Engineer: The target is a DUF6985 domain-containing protein from Donghicola.

Target sequence: MGQSAFQPIAATQNIAAISYPPAVVQLAFLDGEILPVSSYADEVFSEDACFALKNLEKVSAEILHEIQERMWQAACERLEASLSQFATLQDLCDSEALMNRKFFGQRAPTGPANVMNAVRMKEVQIVRASNADGESRLMVGVFGECAWDTEFGVAILFDADGTLIAAGGA

Starting minibinder: MKRRRVKFDPKRGRLEFELYDPDTGKTWVIEFYLKGYSSDTEVYLEQDDDESILYILENGKVIRKYRFRPKHFRRR

Analyst: All structures and outcomes here are computed, not measured in experiments.

Engineer: What does R12T/I30V do? The binder's loop residue Arg12 forms a salt bridge with target Glu43, and Ile30, on strand 2, packs against target Ala129.

Analyst: Predicted affinity increases, so this candidate becomes the template for further substitutions. Thr12 gives up the salt bridge and rests against target Tyr40, while Val30 only grazes Val127, Arg128 and Ala129. A smaller side chain may sit more comfortably against that target strand, but either substitution could be responsible.

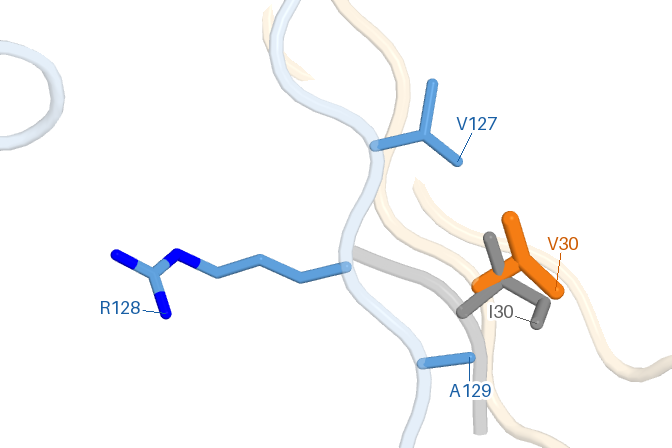
I30V near target Val127, Arg128 and Ala129, with the old side chain gray, the new one orange and target residues blue. In every panel, a dashed line is a polar contact in that particular model; the discussion ignores those that don't recur across predictions.

Engineer: And Y33F/R64N? Tyr33 contacts target Ser39, Tyr40 and Glu43, and its backbone hydrogen-bonds to Gln125. Arg64, on strand 5, bonds to the target backbone at Gly144, Glu151 and Phe152.

Analyst: Predicted affinity is essentially unchanged, and the template stays. Phe33 lies against target Tyr40 and Val44, while Asn64 hardly reaches Glu123. The tyrosine hydroxyl and the arginine's hydrogen bonds both seem dispensable.

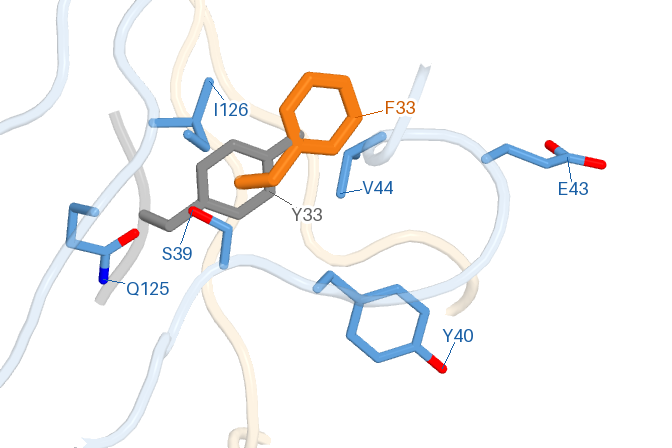
Y33F beside target Tyr40, Glu43 and Val44.

Engineer: What about K65R/R74Y? Lys65 packs against target Phe152 and pairs with Glu151 through both charge and backbone. Loop residue Arg74 just brushes target Arg137.

Analyst: The pair is computed to be unfavorable. Arg65 retains only the Phe152 contact, and Tyr74 remains peripheral. Losing the Glu151 pairing is a plausible cause: keeping a charge does not guarantee keeping its geometry.

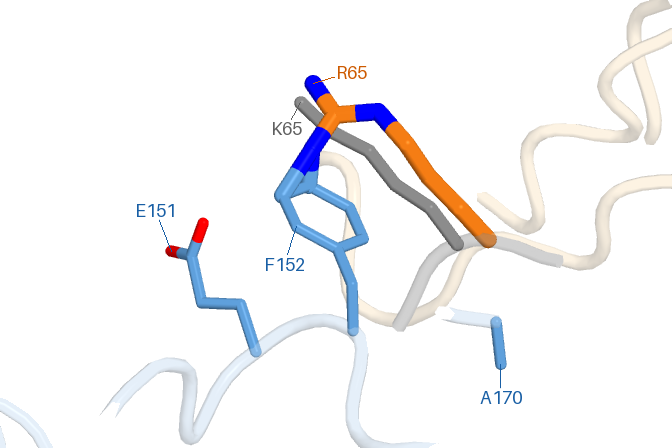
K65R beside target Glu151 and Phe152.

Engineer: How does F32Y/R75Y fare? Phe32, on strand 2, sits against target Gln125, Val127 and Phe143. Arg75, in the tail, skims target Arg137.

Analyst: It is predicted to diminish binding sharply. Tyr32 loses Phe143, although Tyr75 gains packing on target Arg137, Asp159 and Ile165. The added hydroxyl at 32 may suit that largely nonpolar patch poorly, but the two effects are not separated.

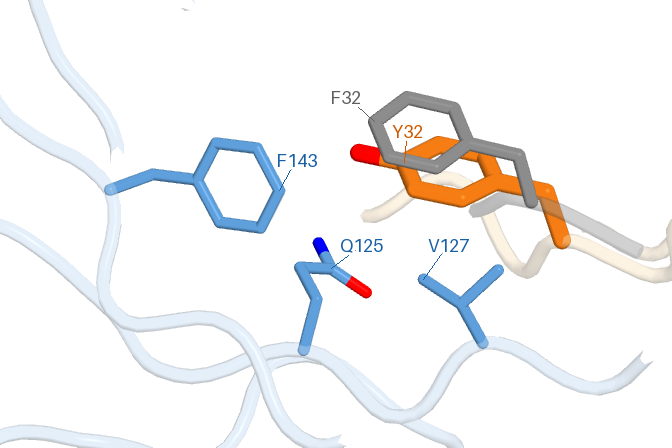
F32Y near target Gln125, Val127 and Phe143.

Engineer: What happens with F32M/K35R? Phe32 has those same contacts, and loop residue Lys35 leans on target Ser38.

Analyst: This is predicted to boost binding and becomes the template. Met32 keeps Gln125 and Val127. Arg35 spreads across target Pro22, Ser38 and Tyr40, with a backbone hydrogen bond to Ser38, and binder Arg64 gains a salt bridge to target Glu123. Arginine's broader reach and methionine's flexibility could both contribute.

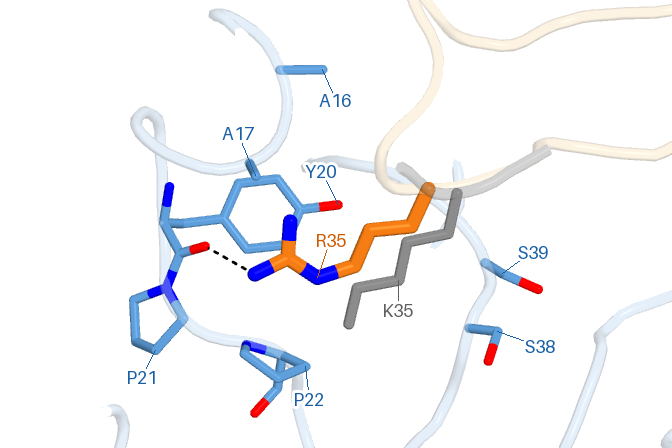
K35R near target Pro22 and Ser38, with the old binder laid onto the new pose.

Engineer: And V29T/R75K? Val29 makes a backbone hydrogen bond with target Ser130, and Arg75 now rests on target Ile165.

Analyst: The computed effect is neutral. Thr29 preserves the bond, as expected for a similarly shaped residue that suits strands, and Lys75 moves to target Arg137.

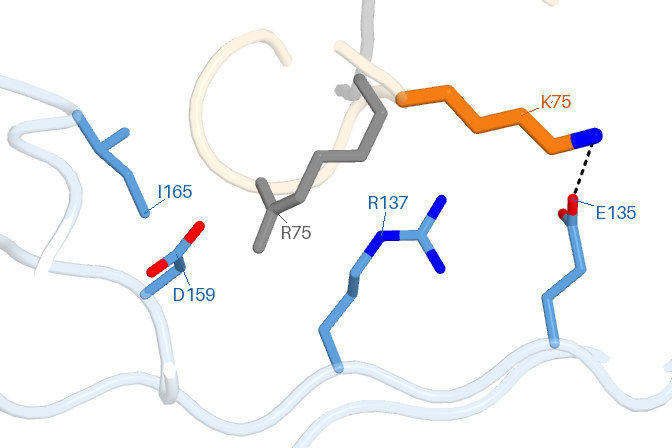
R75K near target Arg137, Asp159 and Ile165.

Engineer: What about K11L/R35W? Loop residue Lys11 grazes target Tyr40, while Arg35 covers Pro22, Ser38 and Tyr40.

Analyst: Predicted affinity holds steady, so neither is kept. Leu11 makes no lasting contact. Trp35 extends the packing to target Pro21 and Ser39 but lacks the backbone bond. This site may value a broad side chain more than a charge.

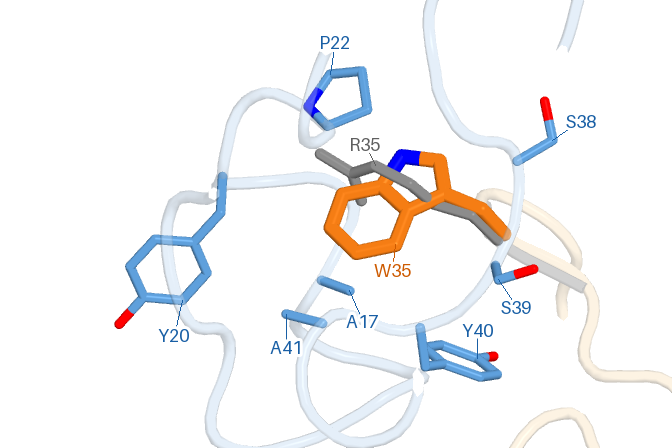
R35W near target Pro22, Ser38 and Tyr40.

Engineer: How about Y37N/Y66K? Loop residue Tyr37 has no stable target contact. Tyr66, on strand 5, hydrogen-bonds to target Glu123 and Gln125 and packs against Phe143.

Analyst: There is little change in predicted binding. Asn37 stays clear of the target. Lys66 forms a salt bridge with Glu123 and still lies against Phe143, so its charged tip and hydrocarbon stem apparently substitute for the tyrosine.

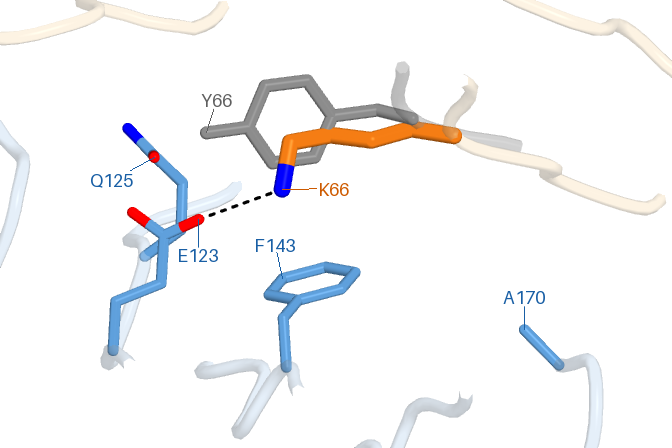
Y66K near target Glu123, Gln125 and Phe143.

Engineer: What does V29F/V30H do? Val29 holds the backbone bond to target Ser130, and Val30 lightly touches Val127 through Ala129.

Analyst: Predicted affinity decreases steeply. Phe29 keeps the bond and His30 presses on Ala129, but the binder's pose shifts. Rings may be too bulky where the binder and target strands meet, though either could be the cause.

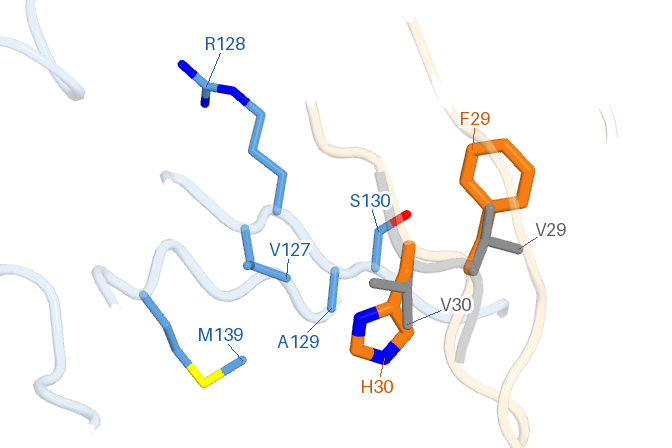
V29F/V30H along target Val127 through Ser130.

Engineer: And K26L/G36L? Lys26, on strand 2, forms a salt bridge with target Glu135. Loop residue Gly36 has no persistent contact.

Analyst: The pair is computed to be about neutral. Leu26 only skims target Asn131, Asp133 and Glu135, and Leu36 finds no partner. The lost bridge probably contributes little, as is common for solvent-exposed charge pairs.

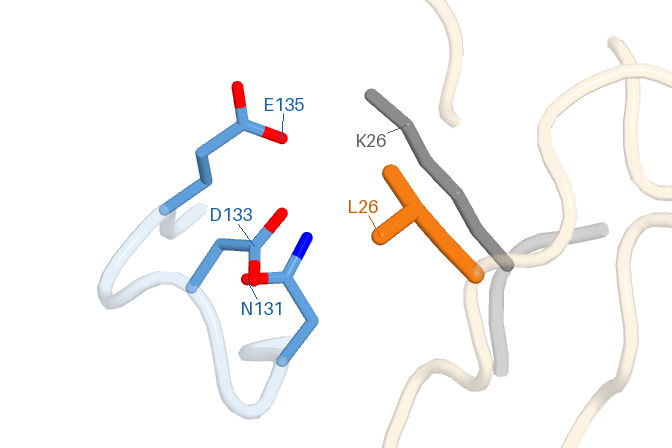
K26L near target Asn131, Asp133 and Glu135.

Engineer: What about G13N/L34R? Gly13, on strand 1, brushes target Tyr40. Leu34, on strand 2, makes slight contact with Ser38, Tyr40 and Gln125.

Analyst: It is computed to be strongly unfavorable. Asn13 still only brushes Tyr40, and Arg34 gains a salt bridge with target Glu123, so the contacts do not explain the drop. The leucine or glycine may support the binder's own fold.

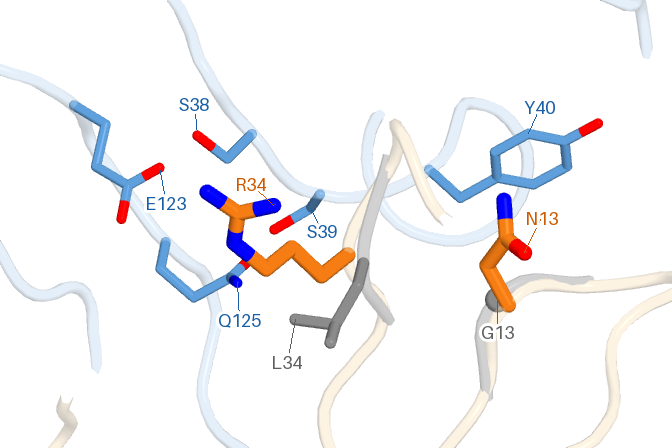
L34R/G13N near target Tyr40, Glu123 and Gln125.

Engineer: How does I53S/R74S fare? Ile53, on strand 4, packs against target Phe152, and Arg74 grazes target Arg137.

Analyst: Predicted affinity decreases. Ser53 still meets Phe152, while Ser74 loses touch with the target. A small polar residue probably covers the aromatic ring less well, although Arg74 may matter too.

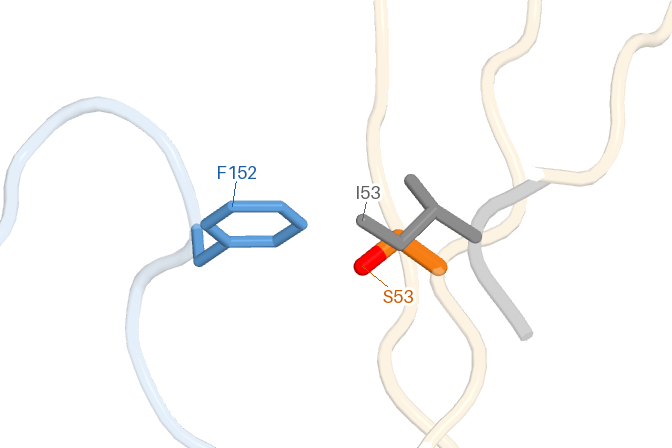
I53S beside target Phe152.

Engineer: And V30L/F68L? Val30 sits lightly by target Val127 through Ala129, and Phe68, on strand 5, packs against Val127.

Analyst: These are predicted to diminish binding. Leu30 now packs on Val127 and Ala129, but Leu68 makes no steady contact, and binder Arg35 loses its backbone bond. Crowding at 30 or the missing ring at 68 could account for it.

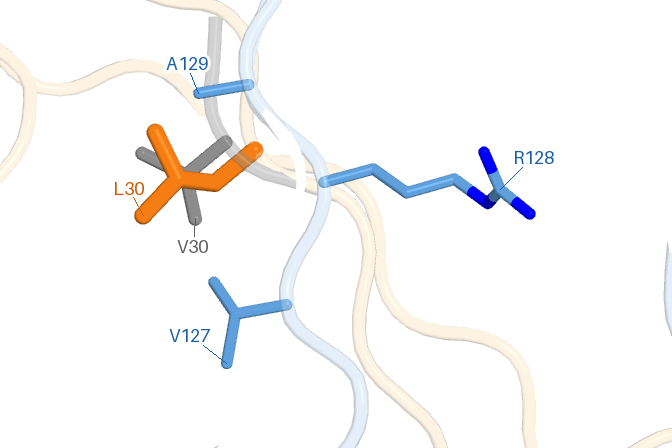
V30L beside target Val127, Arg128 and Ala129.

Engineer: What happens with V29I/R67L? Val29 bonds to the backbone of target Ser130. Arg67, on strand 5, lies against target Phe152 and Ala170.

Analyst: Predicted binding stays about level. Ile29, another beta-branched residue, keeps the bond, and Leu67 retains only Ala170. A positive charge at 67 appears unnecessary.

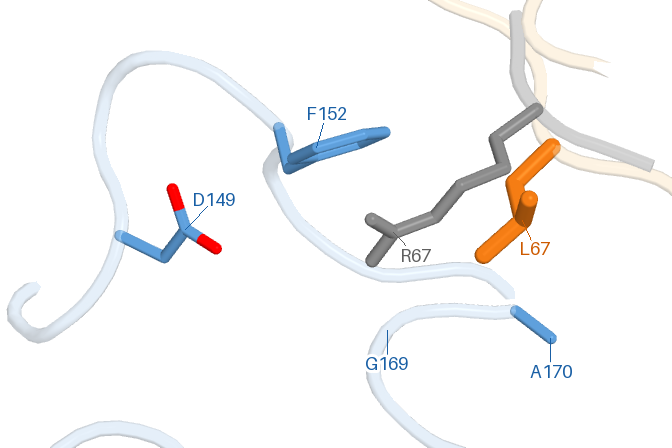
R67L near target Phe152 and Ala170.

Engineer: What about M32R/R75K? Met32 packs against target Gln125 and Val127, and Arg75 against Ile165.

Analyst: The candidate is computed to be unfavorable. Arg32 hydrogen-bonds to Gln125 and touches Val127 and Phe143, but binder Arg64 and Tyr66 lose their bonds to target Glu123. Lys75 again meets Arg137. Since R75K appeared in a neutral candidate, M32R is the likelier cause, perhaps by placing charge on a largely nonpolar patch.

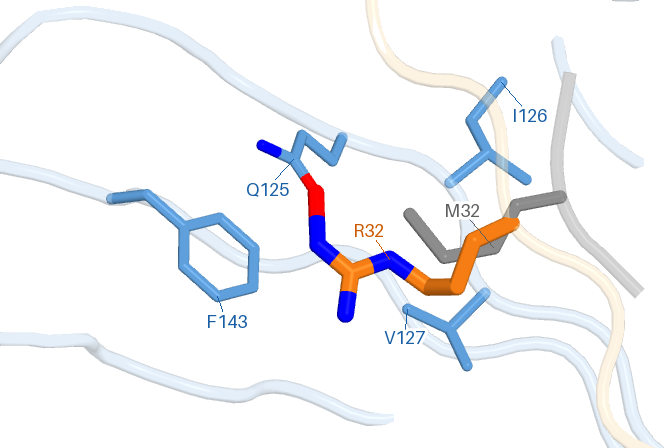
M32R near target Gln125, Val127 and Phe143.

Engineer: And Y33P/R35K? Tyr33 now rests on target Glu43 and Val44 in a helix, while Arg35 spans Pro22, Ser38 and Tyr40.

Analyst: Predicted affinity decreases. Pro33 contacts target Ser38 through Tyr40 instead, and Lys35 keeps only its packing on Ser38. Proline lacks a backbone NH and may distort the strand, while lysine covers less surface than arginine.

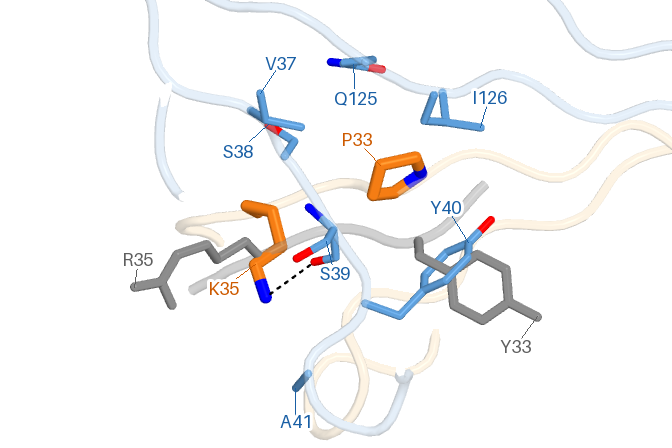
Y33P/R35K near target Ser38, Ser39 and Tyr40.

Engineer: What does I53V/R67E do? Both old residues pack against target Phe152, and Arg67 also touches Ala170.

Analyst: It is predicted to diminish binding. Val53 scarcely reaches Phe152, and Glu67 keeps only Ala170. Leaving the ring less covered may be costly, as may placing an acid near target Asp149 and Glu151.

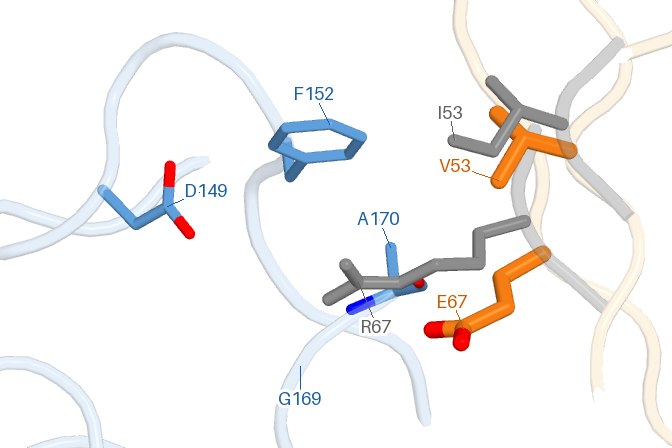
R67E/I53V near target Asp149, Phe152 and Ala170.

Engineer: Which design comes out best overall?

Analyst: The template carrying R12T/I30V/F32M/K35R. Its predicted affinity exceeds that of the start, and its interface is modelled with confidence.

Final sequence: MKRRRVKFDPKTGRLEFELYDPDTGKTWVVEMYLRGYSSDTEVYLEQDDDESILYILENGKVIRKYRFRPKHFRRR

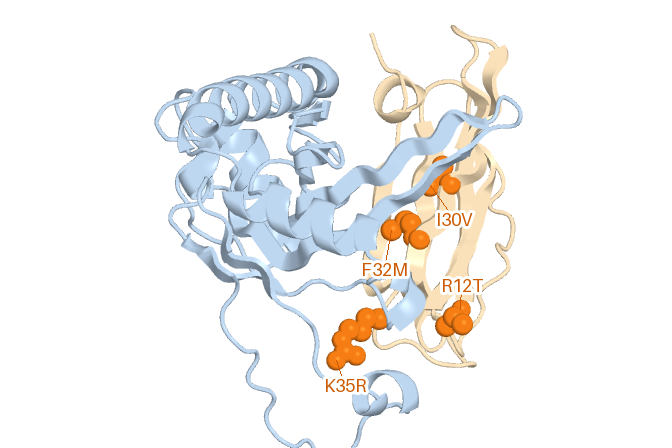
The whole final complex, with the target pale blue, the binder pale orange and the changed side chains as orange spheres.

Engineer: What does this target want from a binder?

Analyst: The predictions favor a strand that pairs with target Arg128 and Ser130 through the backbones of binder residues 31 and 29, with Trp28 packed alongside. Because substitutions come in pairs, individual preferences are inferences. On the binder, they point to a beta-branched residue at 29, compact valine at 30, nonpolar methionine at 32, an aromatic at 33 and a broad arginine or tryptophan at 35. Threonine serves at 12.

The predictions also favor keeping Ile53 against target Phe152, Lys65 paired with target Glu151, and Phe68 on target Val127. Binder position 66 accepts tyrosine or lysine to engage target Glu123 and Phe143.

They disfavor candidates with extra bulk at 29 or 30, tyrosine or arginine at 32, proline at 33, glutamate at 67, tyrosine at 75, or replacements for Gly13, Leu34 or Arg74. An added salt bridge or extra packing does not reliably raise predicted affinity.